The target is the UPF0102 protein F8390_04805 from Corynebacterium.

Target sequence: MTRHQGDAGEAMAAEYLERQGYEIVQRNCVVQVEGFRAEIDIVARDPQAQQVVFVEVKFRATEADGAGVGAITPTKLRRMRRAAGVWLSLHRPAERCSPRVDVVDVGPWGIREHLKDVW

Starting minibinder: MEARVAQIFGDVMEQLDDIVENAGDEGDEERMVRIVSNAVKEVAPMMPELVPWLYILLGKPLKLLRRKR

Backbone model:
């Protein structure tokens, strides 16, 4: 199952975020409006309650994927920001919070890097 | 009603991102505020509880436009 490795990487990212004190709100969330569809790997809340965090999980099976940034492209980032707006309108968090986009880079041995607020 | 509001939220993010990406003009802040104000006018009759969220979504793009140091 080609998606099996991606699911494992996402699960590792979610467990990591929980250990860091985040509350996991959703995983594999799809948002859709006319002319736009996006999947958000993880939606989480910062424990200090003022941010909702939209997380892109990158699973890298080899070291050749690089040590730098989790390779989120400008195009993907714009899609994530648009998806965040749609998500907020549909889920209507009870408490006001500002949106944030993070990248979690998962390697074969665990979390390689957590890039915060790449908005 | 809900679908239209979701569309508006997504469209607002796209329009604000366009301004940030093309920043350099003297009226950019006013254009951002106008985008949000227009969205508020449409959203308020339908789902007034979402109006504060539109202002929250303005915050990061506006800070980026001002070039925080």
């Amino acid at each position: 199952m080609t998606r099996h490795q991606g699911d494992a990487g996402e699960a590792m990212a979610a467990e990591y975020l929980e250990r860091q004190g985040y509350e996991i709100v959703q995983r594999n969330c799809v948002v859709q409006v006319e002319g736009f569809r996006a999947e958000i790997d993880i939606v989480a809340r910062d424990p200090q309650a003022q941010q909702v965090v939209f997380v892109e999980v990158k699973f890298r099976a080899t070291e050749a994927d690089g040590a730098g940034v989790g390779a989120i492209t400008p195009t993907k980032l714009r899609r994530m920001r648009r998806a965040a707006g749609v998500w907020l309108s549909l889920h209507r968090p009870a408490e006001r919070c500002s949106p944030r986009v993070d990248v979690v880079d998962v390697g074969p041995w665990g979390i390689r890097e957590h890039l915060k607020d790449v908005w | 009603m809900e679908a239209r509001v979701a569309q508006i939220f997504g469209d607002v993010m796209e329009q604000l991102d366009d301004i940030v990406e093309n920043a350099g003009d003297e009226g950019d802040e006013e254009r951002m505020v106008r985008i949000v104000s227009n969205a508020v006018k449409e959203v308020a009759p339908m789902m007034p509880e979402l109006v504060p969220w539109l202002y929250i979504l303005l915050g990061k793009p506006l800070k980026l436009l001002r070039r925080k140091r």

Every structure and outcome here is a computed prediction, with no measurement of affinity behind it.

## Round 1: positions 6, 17 and 53

We change the binder's A to L at position 6, D to Y at position 17 and W to D at position 53. The result is predicted to bind worse than the starting design, our baseline.

In the binder's first helix, L6 reaches beyond target L90 to V33 and S89, while Y17 gives up the aspartate's salt bridge to target R81. In the third helix, W53 lay against target L88, P93, E95, R96 and C97, but D53 keeps only R96, now through a salt bridge. Losing that broad contact may be costly, though the replacements cannot be judged separately.

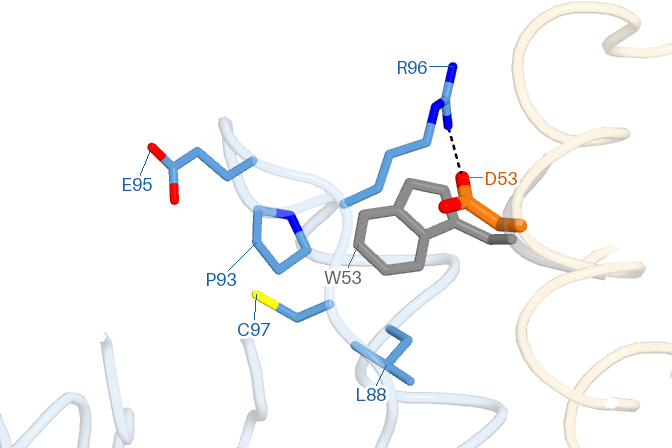
W to D at position 53 beside target L88, P93, E95, R96 and C97, with the old side chain gray, the new one orange and target residues blue. In every panel, a dashed line is a polar contact in that particular model; a bond that most other predictions lack is treated as absent in the text.

## Round 2: positions 6, 17 and 50

Next come A to L at position 6, D to P at position 17 and L to F at position 50. The predicted effect is strongly negative.

The model cannot place this binder reliably, so we have no new contacts to read. In the baseline, D17 pairs with target R81, and L50 rests against target S89 and R92. Proline removes the charge and may distort the first helix, but either larger side chain could also contribute.

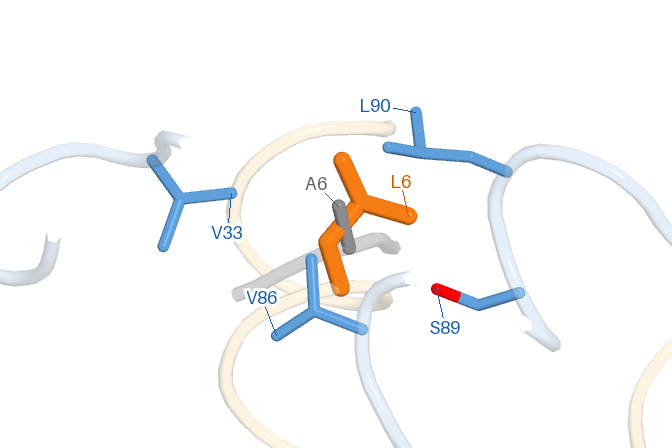
A to L at position 6, with target V33, V86, S89 and L90.

## Round 3: position 6

A single replacement, A to V at position 6, is predicted to be very harmful.

Alanine touches target L90, and valine adds V33, V86 and S89. Elsewhere, binder K60 loses its hydrogen bond to the backbone of target P99. The extra contacts do not explain the decline. Since both leucine designs also fare worse, one inference is that this close approach to the target suits a small side chain.

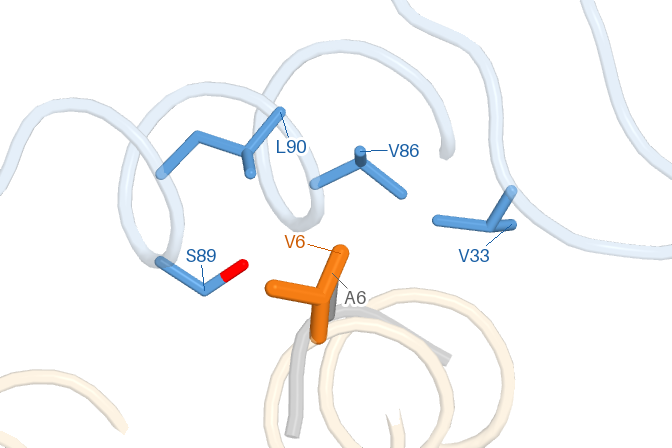
A to V at position 6, with target V33, V86, S89 and L90.

## Round 4: position 57

With L to N at position 57, the design is predicted to bind much worse.

L57, in the third helix, makes a hydrophobic contact with target L88, and the asparagine variant has no dependable binding arrangement. A polar amide is probably a poor partner for that leucine, and it may also weaken the binder's own packing.

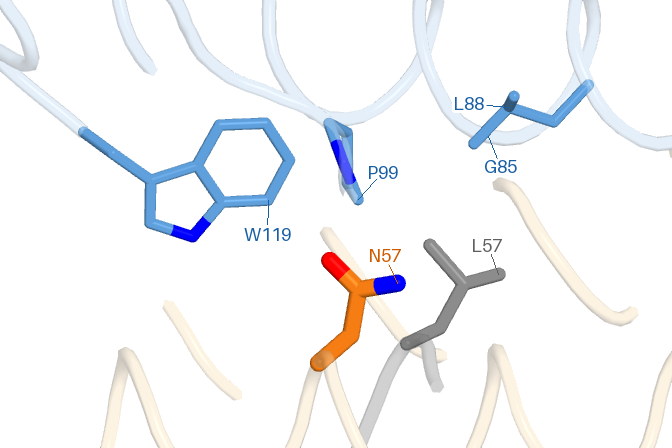
L to N at position 57, with target G85, L88, P99 and W119.

## Round 5: positions 10, 27 and 53

We try G to S at position 10, G to D at position 27 and W to F at position 53. The combination is predicted to be helpful, and it becomes the baseline.

G10 only grazed target R82 and V86, whereas serine hydrogen-bonds to R82 and may also steady the first helix. Position 27, in a loop, makes no lasting contact either way. F53 keeps an aromatic ring against target L88, P93 and C97, with less reach than tryptophan. All three replacements carry forward, and none can claim the credit alone.

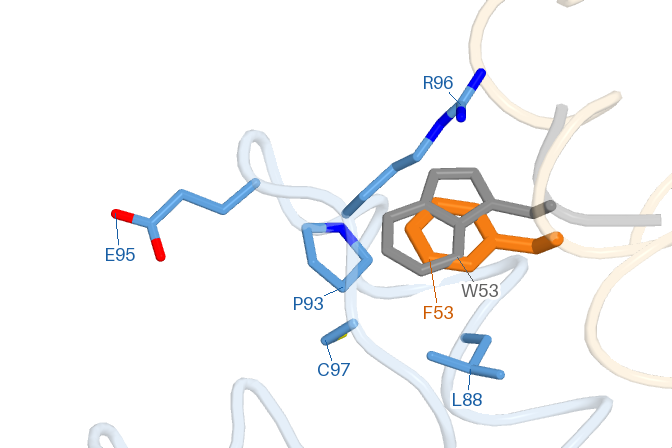
W to F at position 53, with target L88, P93, E95, R96 and C97.

## Round 6: positions 9, 50 and 53

Now take F to H at position 9, L to H at position 50 and F to M at position 53. Together they have a large negative predicted effect.

The histidines keep their predecessors' partners, target G85 and S89 for position 9 and S89 and R92 for position 50, but they are more polar. M53 holds target L88 and lets go of P93 and C97, while binder L57 loses L88. Weaker hydrophobic packing across this patch is a plausible cause.

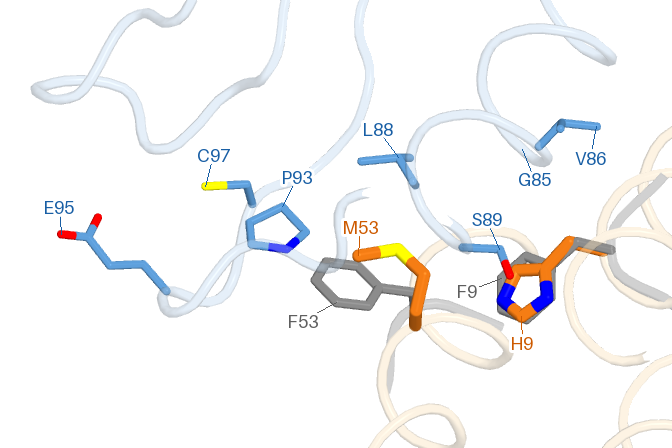
F to M at position 53 and F to H at position 9, with target G85, V86, L88, S89, P93, E95 and C97.

## Round 7: position 52

Changing P to H at position 52 is predicted to be harmless, with no gain, so the baseline stays.

Proline, early in the third helix, leans on R96 in a target loop, and histidine only brushes it. That contact appears to contribute little.

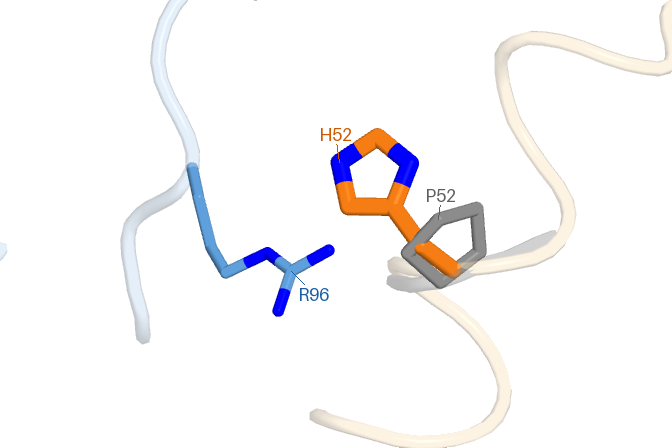
P to H at position 52, with target R96.

## Round 8: position 61

After P to F at position 61, the design is predicted to bind better, and we adopt it as the baseline.

Proline scarcely reached target W119, but phenylalanine lies against both W119 and R81. Binder L64 also meets W119, M13 gains target G85, and K60 recovers the hydrogen bond to P99's backbone that it lost in round 5. A nonpolar ring suits tryptophan and the hydrocarbon stretch of arginine. Removing a proline from the third helix may help too.

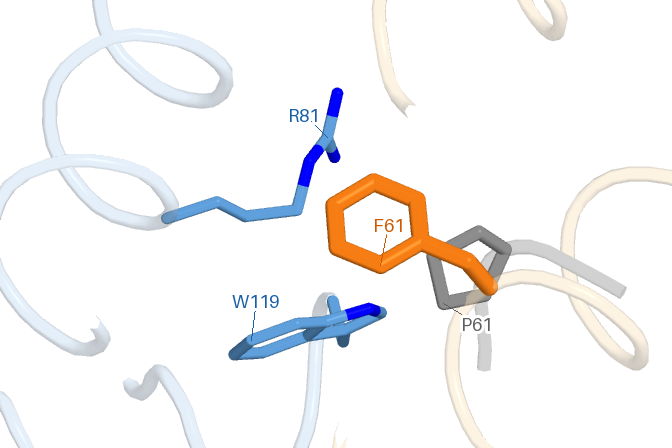
P to F at position 61, with target R81 and W119.

## Round 9: position 13

The replacement M to R at position 13 is predicted to be severely harmful.

M13 extends from the first helix to target R81, R82, G85 and W119. With arginine, the model finds no trustworthy complex. A likely reason is that this enclosed spot needs a nonpolar side chain, and positive charge beside the target's arginines would add repulsion.

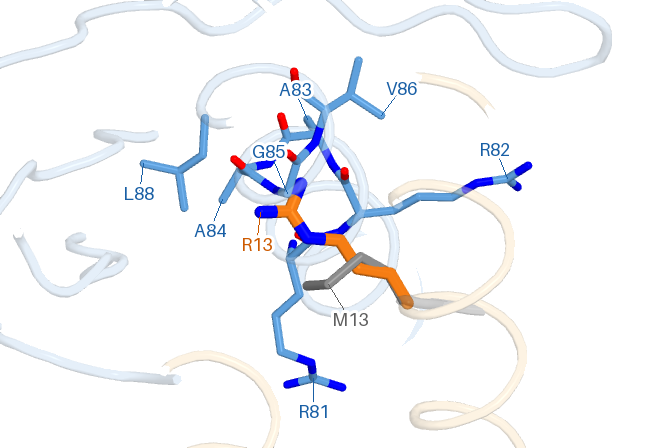
M to R at position 13, laid onto the earlier design's pose, with target R81, R82, A83, A84, G85, V86 and L88.

## Round 10: positions 9, 10 and 21

Here we combine F to L at position 9, S to N at position 10 and E to Q at position 21. Predicted binding is much worse.

L9 still covers target G85 and S89. N10 keeps the hydrogen bond to target R82 and adds V33, F36 and V86. Q21 trades a salt bridge to target R78 for a hydrogen bond, and binder E14 and D18 lose their bridges to R78 too. The cost could lie in the missing ring, an amide among hydrophobic residues, or weaker charge pairing.

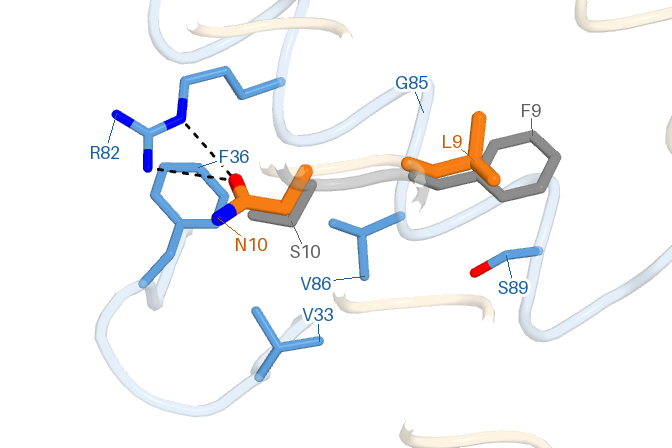
S to N at position 10 and F to L at position 9, with target V33, F36, R82, G85, V86 and S89.

## Round 11: position 21

For E to S at position 21, the predicted effect is neutral, and we keep the baseline.

Serine also turns the salt bridge with target R78 into a hydrogen bond. This charge therefore seems dispensable, perhaps because binder E14 and D18 still pair with R78. Its loss alone is unlikely to explain round 10.

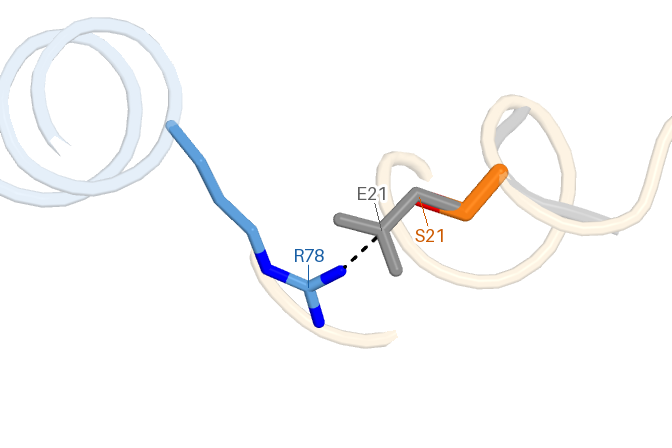
E to S at position 21, with target R78.

## Round 12: positions 50, 57 and 61

The third helix receives L to F at position 50, L to S at position 57 and F to H at position 61. This set is predicted to be very harmful.

F50 keeps target S89 and exchanges R92 for L88. Where L57 met target L88 and W119, serine just skims W119. H61 retains W119 but loses R81, and binder M13 slips away from G85 and W119. The hydrophobic cluster seems to loosen, consistent with round 4, although no single replacement is isolated.

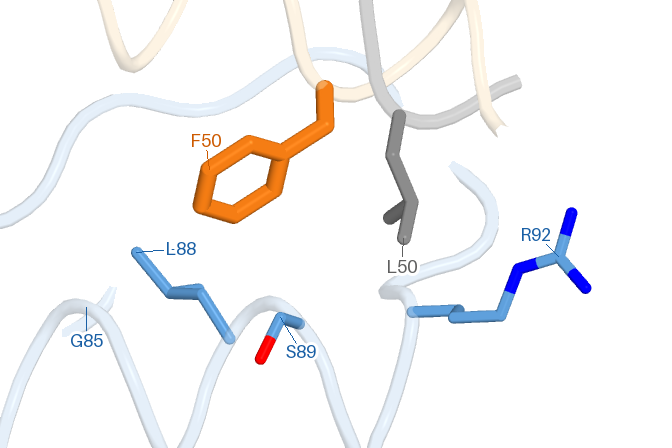
L to F at position 50, with target G85, L88, S89 and R92.

## Round 13: position 17

With D to M at position 17, the design is predicted to bind about as well as the baseline, which we retain.

Aspartate touches target R78 and forms a salt bridge with R81. Methionine instead lies along R78, R81 and R82. Packing against the arginines' long side chains may compensate for the lost charge pair.

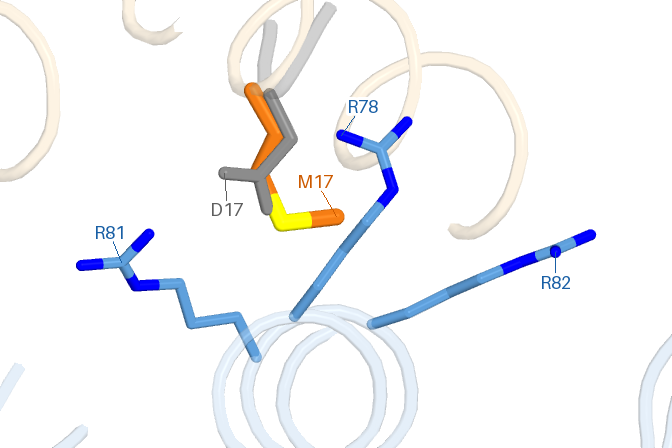
D to M at position 17, with target R78, R81 and R82.

## Round 14: positions 2, 14 and 17

We make E to I at position 2, E to Q at position 14 and D to E at position 17. The trio is predicted to make no real difference and is not carried forward.

I2 loses the salt bridge to target R92 and hardly reaches L90. Q14 gives up bridges to target R78 and R82 but hydrogen-bonds to R82, while E17 preserves the bridge to R81. Binder D18 also loses its bridge to R78. These charge pairs appear negotiable, possibly because water competes for them.

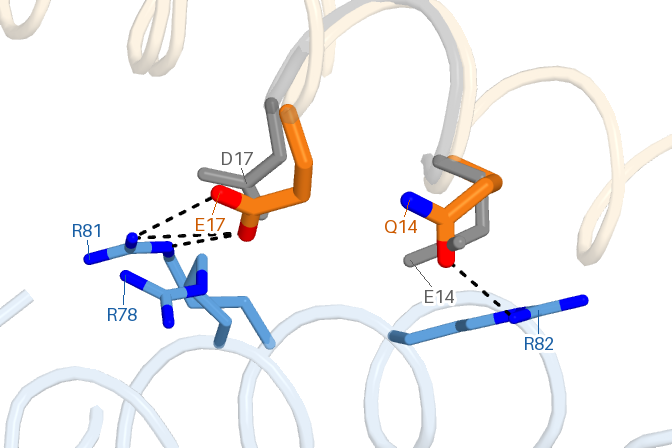
E to Q at position 14 and D to E at position 17, with target R78, R81 and R82.

## Round 15: position 18

Swapping D to E at position 18 is predicted to be harmless but no help, leaving the baseline in place.

The longer glutamate fails to hold the aspartate's salt bridge with target R78, and binder E14 loses its bonds to R78 as well. Again, the predictions seem insensitive to exactly how R78 is engaged.

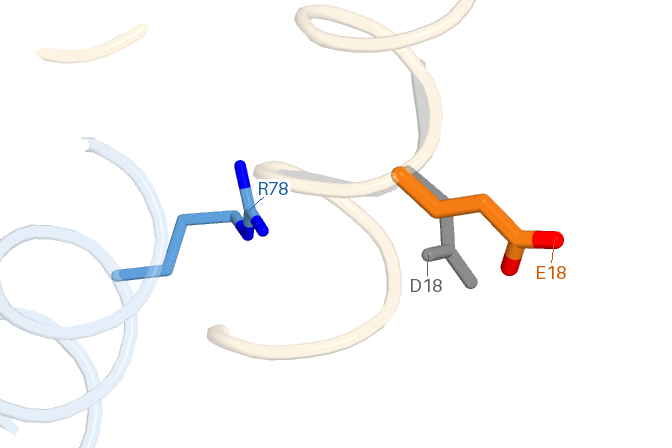
D to E at position 18, with target R78.

## Round 16: positions 18, 49 and 61

Consider D to P at position 18, E to K at position 49 and F to Y at position 61. The predicted effect is negative.

P18 loses the salt bridge to target R78, and K49 loses the one to target R92. Y61 still touches target R81 and W119, but binder L57 parts from L88. Given round 15, the missing R78 bridge is a weak explanation. A proline within the first helix, a reversed charge near R92 or the added hydroxyl could each matter.

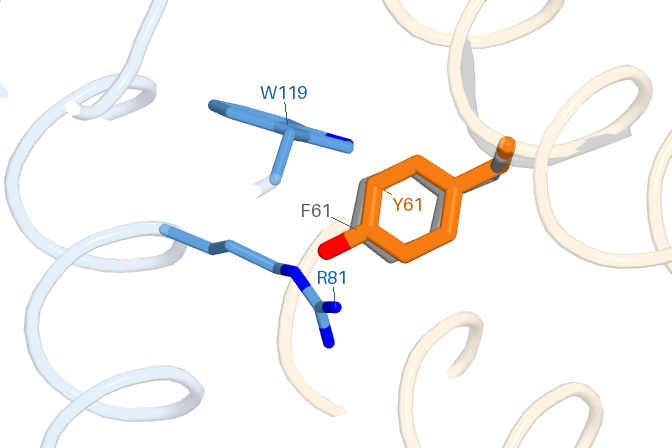
F to Y at position 61, with target R81 and W119.

## Round 17: position 13

Changing M to Q at position 13 gives a design predicted to bind far worse.

Methionine's fit among target R81, R82, G85 and W119 gives way to a complex too uncertain to interpret. Glutamine is uncharged and similar in size, so charge repulsion cannot account for both this result and round 9. The shared problem is probably the loss of a hydrophobic side chain.

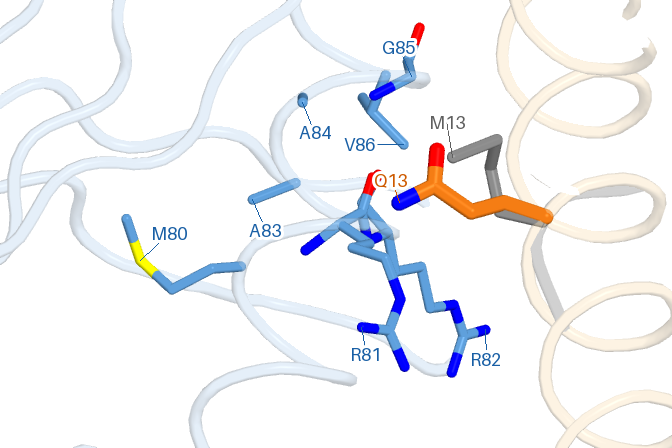
M to Q at position 13, laid onto the earlier design's pose, with target M80, R81, R82, A83, A84, G85 and V86.

## What the predictions favor

The best design comes from round 8 and carries S10, D27, F53 and F61. It is predicted to bind much better than the starting design.

Final minibinder: MEARVAQIFSDVMEQLDDIVENAGDEDDEERMVRIVSNAVKEVAPMMPELVPFLYILLGKFLKLLRRKR

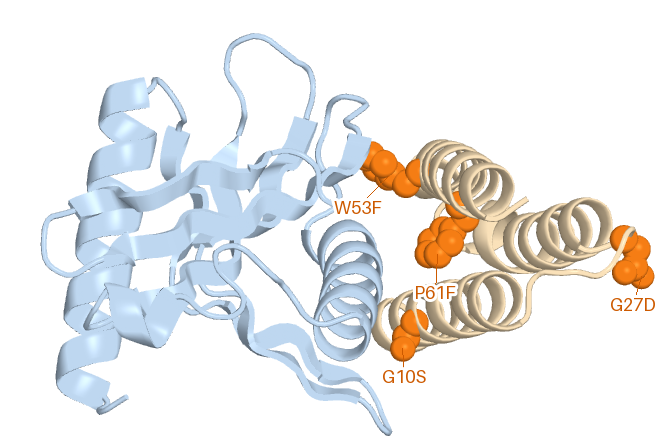
The whole final complex, with the target pale blue, the binder pale orange and side chains that differ from the start as orange spheres.

The predictions favor a hydrophobic center, built from the binder's first and third helices, against the target's R81 to L90 stretch and W119. The clearest evidence supports methionine at position 13, leucine at 57, phenylalanine at 61 and a small alanine at 6. Combined replacements also point, less firmly, to F9 over target G85 and S89, L50 near S89 and R92, an aromatic ring at 53 against L88, P93 and C97, and S10 bonding to R82.

Around that center, acidic binder residues complement target R78, R81, R82 and R92. Positions 2, 14, 17, 18 and 21 each tolerate some change, as does P52, and none of those tolerated changes improves predicted binding.

The predictions argue against polar side chains at 13 or 57 and extra bulk at 6, and more tentatively against proline within the first helix. Above all, they favor keeping the nonpolar packing around target G85, L88 and W119 over preserving any one salt bridge at the edge.